# Nanobody substitutions against a CDI immunity protein domain

The nanobody covered a surface of helices and loops on its target, a CDI immunity protein domain-containing protein from Gammaproteobacteria. This surface combined acidic side chains, accessible backbone groups and a hydrophobic patch. All structures and effects on binding described here were inferred by computation, not observed in experiments.

Target sequence: MKIEDLAFIASKSNNMERDITEYCEQYLCTPPECLNQLTLHVAENYHTGKYSYEFSDEVVNLVFGHMTDDFILDHTVGNTLPEPAFSIYLAFDSGEYQRRSDADTVCPIKKYTDPEIALILEEYKGT

Starting nanobody: QVQLVESGGGLVQPGGSLRLSCAASGFTLSDYWVNWYRQVPGQGLEWVTSIYTDGSTRYADSVKGRFTVSRDNPKSTVSLQMNSLKPEDTGVYYCMAKDASNYRDHHWGQGTQVTVSS

In silico complex, binder last:
């Protein structure tokens, strides 16, 4: 199973625990590492225009649902949510709604999601 | 309108107690797992406790024996009783409701500040 296949599964499924487990067994990584790799893959392909906002947001919303599972938290230091997976989720979440403080013509994706994704990708370049 | 609101935070001395509440409106809280998290500025978001739809609970080791989570489905609330508070418990506490059958369906509260200081 490749990371692209895992992203597609995440966009369609309501629960991907088995798929995370299978990926981790195949690549000898921990569940938090799997979520970090998946969200970085999504962020990179969103940034280049290969993935839409809608597809990317669907994936990271399911990933967020799993960040709080026991099988994820048992592999994290101090029970903290995995990074950069959580920051990537927040970046996409910030694009989901219009703020009262912004003019009606402001696109929340362009104002909030895009700059944050670019910053995260610069920080995690080459990982 | 879907809403999840935390309350009950405040300033307390070490060894004191607080009771946090998480109140839901616009959705059926009884179908949701409810998690509590906390955050200190500049640090990651830490999981504190979970309460499941069947009423079972889980706690982070750092709070076991001191914190008790409970749910009151008729009132659409979850409560977090925090006893024997320590300065390390200081942070913003968030509740989050996650649909047990669709992990994409989740709601966050806005958070409530807990400060444990002499």
């Amino acid at each position: 199973m490749k990371i692209e296949d895992l992203a597609f599964i995440a966009s369609k499924s309501n629960n991907m625990e088995r798929d995370i487990t299978e990926y981790c067994e195949q690549y000898l990584c921990t569940p938090p590492e799997c979520l970090n790799q998946l969200t970085l893959h999504v962020a990179e392909n969103y940034h280049t225009g290969k993935y839409s906002y809608e597809f990317s947001d669907e994936v990271v919303n399911l990933v967020f649902g799993h960040m709080t599972d026991d099988f994820i938290l048992d592999h994290t230091v101090g029970n903290t949510l995995p990074e950069p997976a959580f920051s990537i989720y927040l970046a996409f979440d910030s694009g989901e709604y219009q703020r009262r403080s912004d003019a009606d013509t402001v696109c929340p994706i362009k104002k909030y999601t895009d700059p944050e994704i670019a910053l995260i990708l610069e920080e995690y370049k080459g990982t | 309108q879907v809403q999840l609101v935390e309350s009950g935070g405040g300033l307390v001395q070490p060894g004191g107690s607080l009771r946090l509440s998480c109140a839901a409106s616009g959705f059926t809280l009884s179908d949701y797992w409810v998690n509590w998290y906390r955050q200190v500025p500049g640090q990651g978001l830490e999981w504190v406790t979970s309460i499941y739809t069947d009423g079972s609970t889980r706690y982070a080791d750092s709070v076991k024996g001191r914190f008790t989570v409970s749910r009151d489905n008729p009132k659409s609330t979850v409560s977090l009783q925090m006893n024997s508070l320590k300065p390390e418990d200081t942070g913003v506490y968030y509740c989050m409701a996650k649909d047990a059958s669709n992990y994409r369906d989740h709601h966050w509260g806005q958070g409530t500040q807990v400060t444990v200081s002499s």

Residues are numbered sequentially along each chain, not by an antibody scheme. In the starting model, the nanobody's framework residues Y37, L45, W47 and W108 covered the patch around target F64, L73, L81 and F86. CDR3 ran from the target's N14 loop across E58 to D69, and CDR2 reached target D70. Each variant was compared with its parent sequence, the best design up to that point.

## 1. R104N and H106M

With R104N and H106M in CDR3, predicted binding was much weaker. In the parent sequence, R104 formed a salt bridge with target E58 and hydrogen bonds to the backbone of A10 and S13, while H106 lay against target N61 and F64 and hydrogen-bonded to Y89. The variant could not be placed reliably on the target, so its contacts were unknown. Asparagine lacks arginine's reach and charge, and methionine lacks histidine's polar ring, so either change could have contributed.

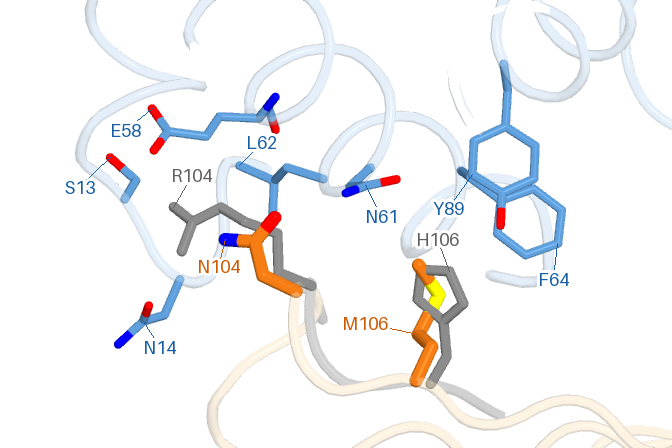
R104N and H106M, with old side chains in gray, new ones in orange and target residues, including S13, E58, F64 and Y89, in blue. These views use one predicted model apiece and draw its polar contacts as dashes; a bond that most other predictions lack is treated as absent in the text.

## 2. R58N and Y103H

Combining R58N in CDR2 with Y103H in CDR3 was expected to hurt binding. N58 made a hydrogen bond to target D70 where arginine had formed a salt bridge. H103 stayed against target G65 and H66 but lost the contact with D69 and the backbone hydrogen bond to N14. The missing charge and the smaller ring were both plausible causes.

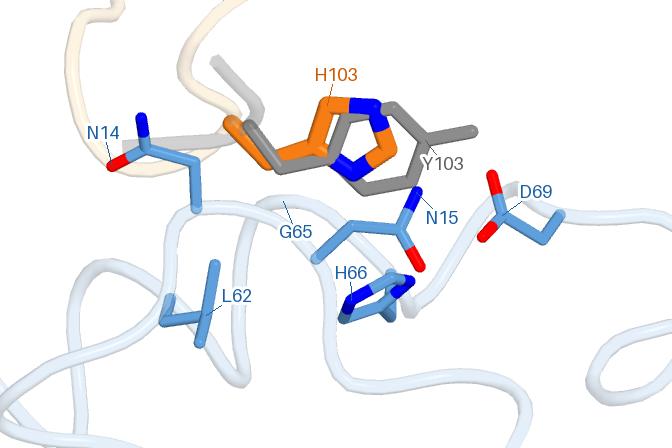
Y103H beside target N14, G65, H66 and D69.

## 3. S101M

The CDR3 substitution S101M left predicted binding about the same, and the parent sequence was kept. Serine and methionine each only grazed target N14, so the longer hydrophobic side chain apparently found nothing to bury itself against.

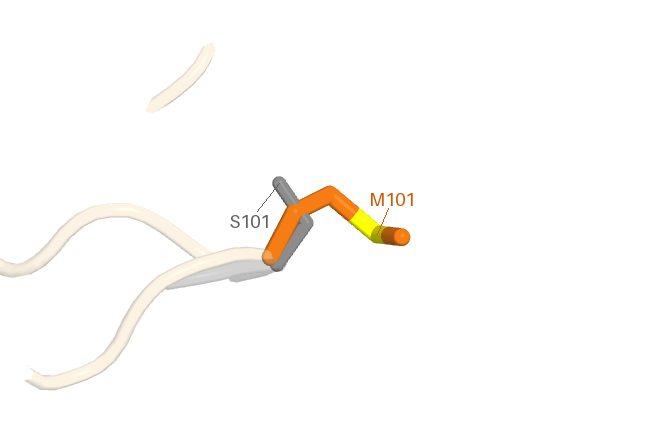
S101M, with no target residue close enough to be drawn.

## 4. S101E and N102T

Predicted binding was weaker with S101E and N102T in CDR3. Position 101 remained at the fringe of target N14. N102 had rested against that residue, whereas T102 only brushed it and target L62. The looser contact may have mattered, as may the added negative charge near an acidic target.

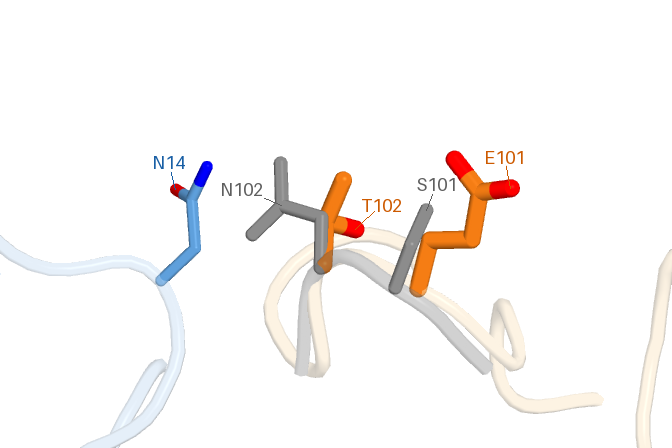
S101E and N102T near target N14.

## 5. Y103L and R104V

The neighboring CDR3 substitutions Y103L and R104V weakened predicted binding. L103 touched target L62 in place of N14, G65, H66 and D69. V104 kept only the contact with target N61, losing the E58 salt bridge and the hydrogen bonds to A10 and S13. Aliphatic side chains can supply neither charge nor hydrogen bonds, which probably made them a poor match for this polar region.

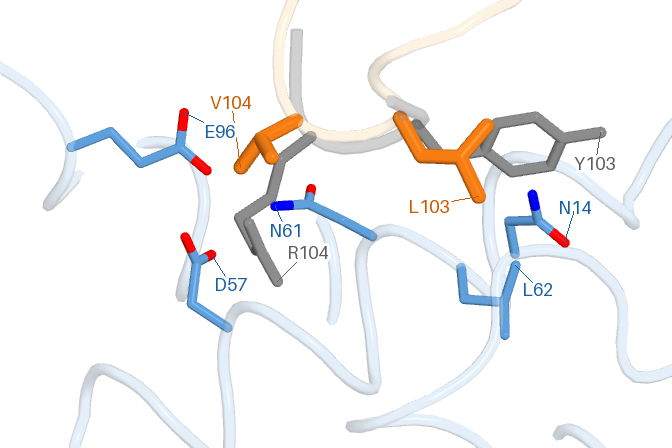
Y103L and R104V, with the old binder laid onto the new pose, near target N14, D57, N61, L62 and E96.

## 6. S101G

Removing the side chain with S101G was expected neither to help nor to hurt, and the change was not kept. Glycine, like serine and methionine, made only marginal contact with target N14. This CDR3 position seemed to contribute little directly to the interface.

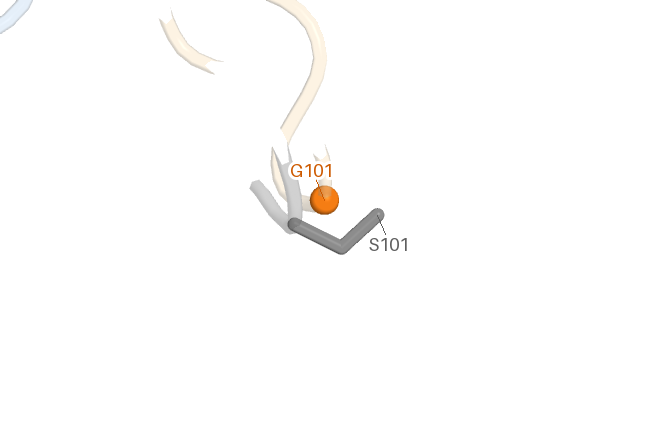
S101G, with no target residue within drawing distance.

## 7. Y52R

With Y52R in CDR2, predicted binding was stronger. Tyrosine had scarcely reached target D70, but arginine formed a salt bridge with it. The nanobody's R58 also gained a salt bridge to target D74. A long, positively charged side chain probably complemented this cluster of aspartates better than a neutral ring. The variant became the parent sequence.

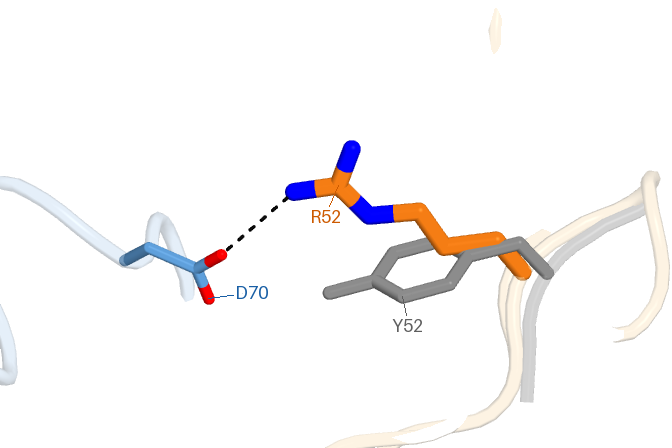
Y52R beside target D70.

## 8. R104T and H106N

Together, R104T and H106N in CDR3 were expected to hurt binding greatly. T104 touched target L62 but made neither the E58 salt bridge nor arginine's hydrogen bonds to the backbone of A10, S13 and E58. N106 stayed against target F64 and lost its contact with N61 and its hydrogen bond to Y89. Threonine was probably too short to span the site that arginine had filled, although this pair did not separate the two effects.

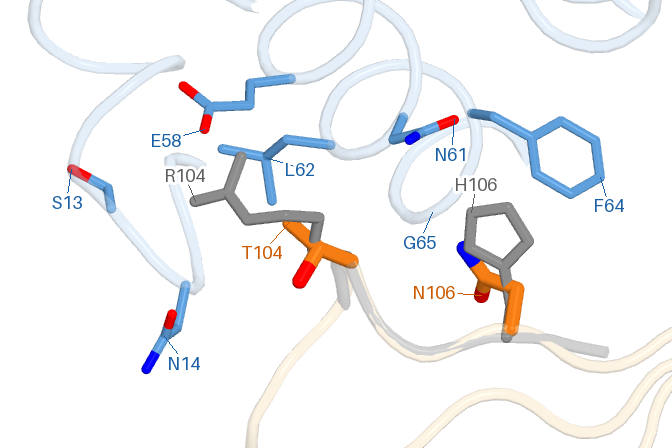
R104T and H106N among target S13, E58, N61, L62 and F64.

## 9. R52M and Y103H

Predicted binding became much weaker with R52M in CDR2 and Y103H in CDR3. M52 made no lasting contact with the target, giving up the salt bridge to D70. H103 retained the backbone hydrogen bond to target N14 and the contacts with G65 and H66, but no longer reached D69. Methionine is long and flexible but neutral, so the result was consistent with charge being the useful feature at position 52.

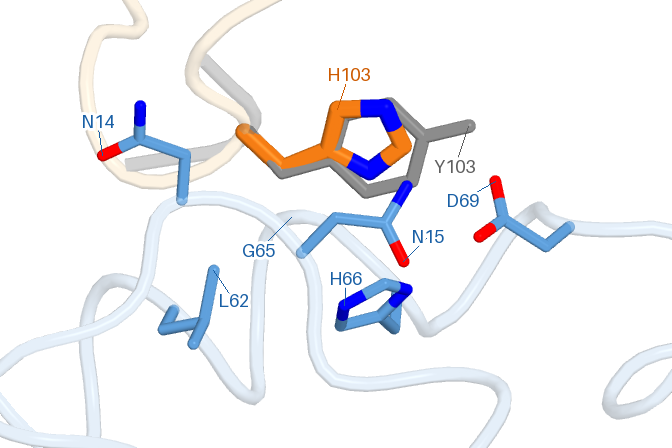
Y103H near target N14, G65, H66 and D69.

## 10. K98R and H106N

The CDR3 pair K98R and H106N made little difference to predicted binding and was not carried forward. R98 preserved lysine's salt bridge with target D69 and hydrogen bond to the G65 backbone, though not its bond to T68. N106 again kept only target F64, while the nanobody's Y103 gained a contact with target N15.

The hydrogen bond from H106 to target Y89 therefore seemed dispensable, unless R98 compensated for its loss. That pointed to R104T as the likelier source of the damage in variant 8.

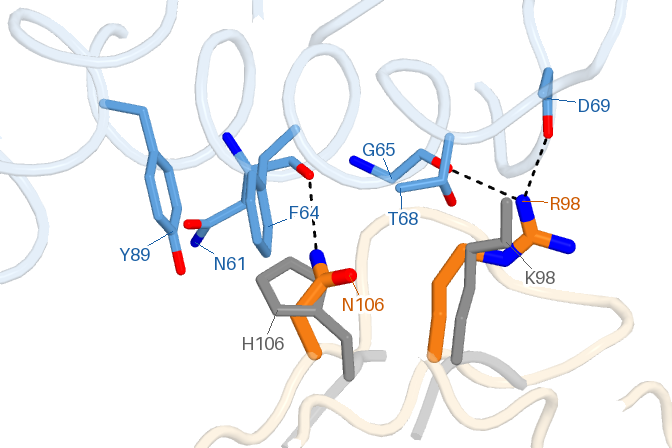
K98R and H106N with target F64, G65, T68, D69 and Y89.

## 11. R52G and Y103H

Pairing R52G with Y103H made predicted binding much weaker. G52 lost the salt bridge to target D70, while H103 kept most of tyrosine's interactions, this time including the hydrogen bond to target D69. In the framework, L45 and W47 lost their backbone hydrogen bonds to target L81 and N79, respectively. New contacts from W47 to target T68 and from R58 to target L73 suggested that the nanobody had shifted, so the cost may have extended beyond the substituted positions.

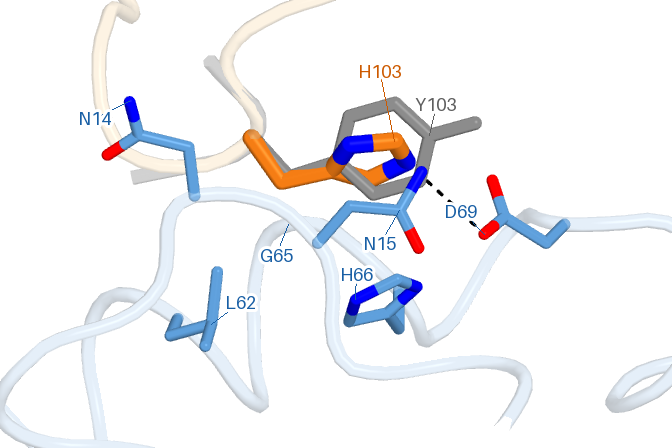
Y103H alongside target N14, N15, H66 and D69.

## 12. R58Y and Y103F

The substitutions R58Y and Y103F were expected to hurt binding. Y58 had no stable contact with the target, where arginine had formed salt bridges with D70 and D74. F103 stayed against target G65 and H66 and kept its backbone bond to N14, but without a hydroxyl it lost the hydrogen bond to D69. The bond from N35 in CDR1 to target T68 also disappeared. Both substitutions removed polar interactions with the same acidic stretch, a likely reason for the outcome.

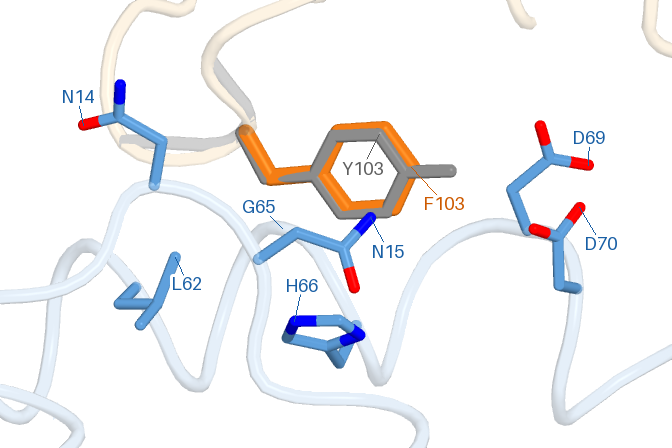
Y103F near target N14, G65, H66, D69 and D70.

## 13. R58F

On its own, R58F in CDR2 gave much weaker predicted binding. Phenylalanine only skimmed target D70, and the salt bridges to D70 and D74 were gone. This single substitution isolated the importance of position 58, where a nonpolar ring was presumably a poor partner for carboxylates.

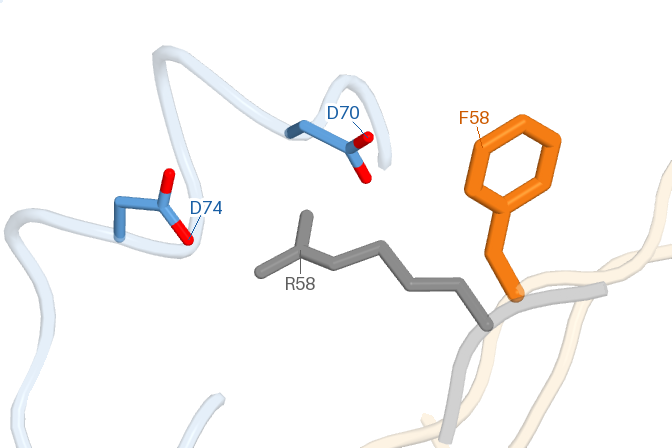
R58F beside target D70 and D74.

## 14. R58S and R104Q

Replacing two arginines through R58S and R104Q was expected to hurt binding severely. S58 fell out of contact with target D70 and D74, and the nanobody's N35 lost its hydrogen bond to target T68. Q104 preserved the hydrogen bonds to the backbone of target A10, S13 and E58, but its neutral amide could not form the salt bridge. Lost positive charge was the likely explanation, though the share due to each position was unknown.

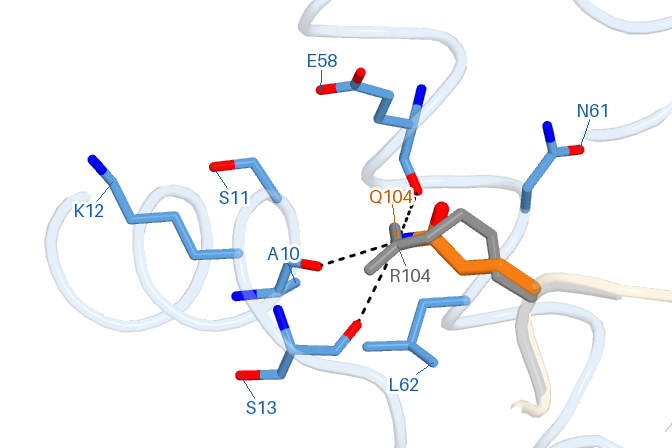
R104Q among target A10, S13, E58, N61 and L62.

## 15. R58F and K98G

With R58F in CDR2 and K98G in CDR3, predicted binding was weaker. F58 leaned against target D70 without any salt bridge, and G98 lost lysine's interactions with target G65, T68 and D69. Among other rearrangements, the nanobody's R52 gained a salt bridge to target D69 and Y103 met target N15, while H106 left target N61. The gains may have softened the loss, but the contacts did not clearly explain why the drop was smaller than for R58F alone.

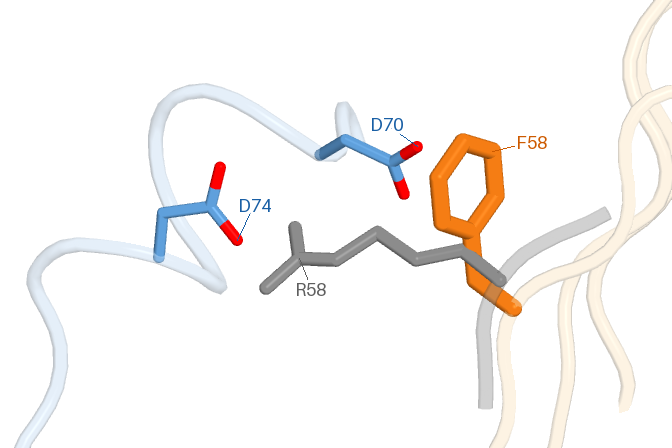
R58F with target D70 and D74.

## 16. K98R and D105I

The CDR3 pair K98R and D105I was expected to help binding. R98 again held target G65 and D69 and lost the hydrogen bond to T68. Neither aspartate nor isoleucine at position 105 made a persistent target contact. Nearby, N102 gained a hydrogen bond to target N14, Y103 met target N15 and R104 settled against target E58, while framework Y37 lost touch with target T68.

D105I may have acted indirectly, by adjusting the loop's shape or removing a negative charge near an acidic surface, but neither substitution was tested alone. Both joined Y52R in the parent sequence.

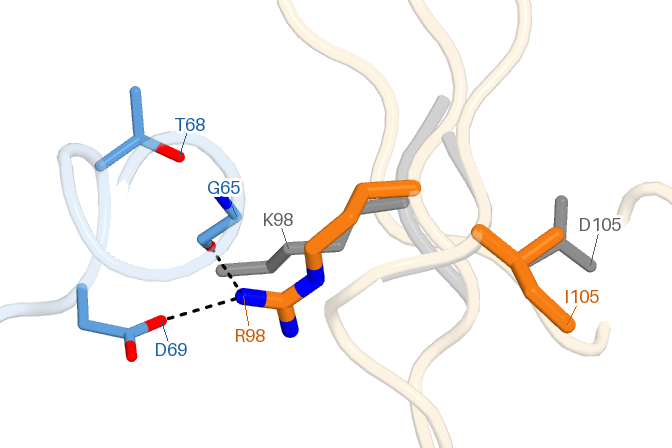
K98R and D105I, shown with target G65, T68 and D69.

## 17. W33N and Y103W

Predicted binding was stronger with W33N in CDR1 and Y103W in CDR3. W33 had only brushed target T68 and D69, and N33 made no lasting contact. W103 kept the backbone hydrogen bond to target N14 and spread across N15, G65, H66 and now E17, although tyrosine's hydrogen bond to N15 was lost. Framework Y37 gained a hydrogen bond to the backbone of target M67, and W47 reached target D69 and I72.

In exchange, R58 and R98 lost their salt bridges to target D74 and D69, respectively, and N102 lost its hydrogen bond to target N14. The broader ring at 103 may have covered its site better, or reduced bulk at 33 may have let the framework sit closer. Both substitutions were kept.

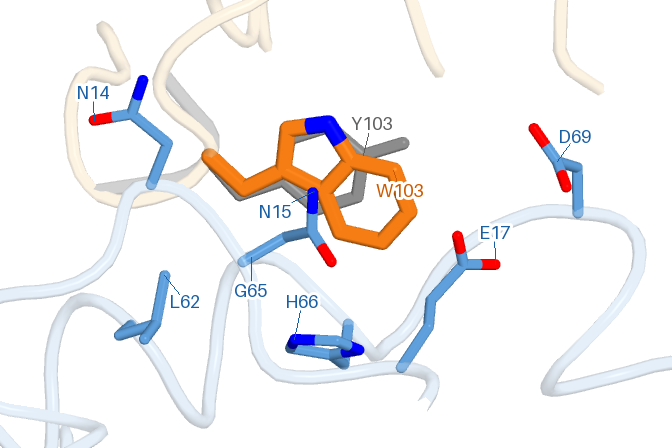
Y103W among target N14, N15, E17, G65 and H66.

## The resulting design

Variant 17 was the best design overall. It carried W33N, Y52R, K98R, Y103W and D105I, and its predicted binding was much stronger than that of the starting nanobody, with a confidently modelled interface.

Final sequence: QVQLVESGGGLVQPGGSLRLSCAASGFTLSDYNVNWYRQVPGQGLEWVTSIRTDGSTRYADSVKGRFTVSRDNPKSTVSLQMNSLKPEDTGVYYCMARDASNWRIHHWGQGTQVTVSS

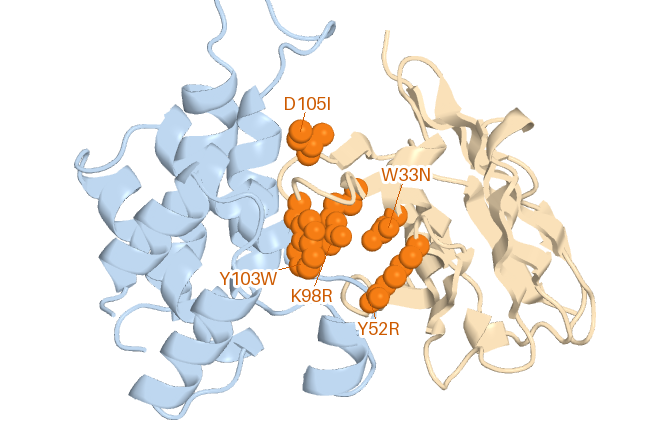
The whole final complex, with the target in pale blue, the nanobody in pale orange and side chains that differ from the start as orange spheres.

## What this target wants from a binder

The predictions favored long, positively charged side chains facing the target's acidic residues. Nanobody R52 and R58 engaged the area around target D69 and D70, while R104 paired with target E58 and hydrogen-bonded to the backbone of A10 and S13. Either lysine or arginine at position 98 reached the backbone of target G65.

At nanobody position 103, they favored a large aromatic ring over target G65 and H66, with tryptophan in the best design. Histidine, leucine and phenylalanine appeared only in variants with weaker predicted binding, but always alongside the loss of an arginine. Nanobody Y37, L45, W47, M96 and W108 covered the hydrophobic patch, with L45 and W47 also bonding to the target backbone, and no alternatives were tried there. Position 101 tolerated methionine or glycine, and position 106 tolerated asparagine when paired with K98R.

The clearest change to avoid was a neutral side chain in place of arginine at nanobody position 52, 58 or 104. Every variant that made such a replacement, whether polar, aliphatic or aromatic, was predicted to bind more weakly.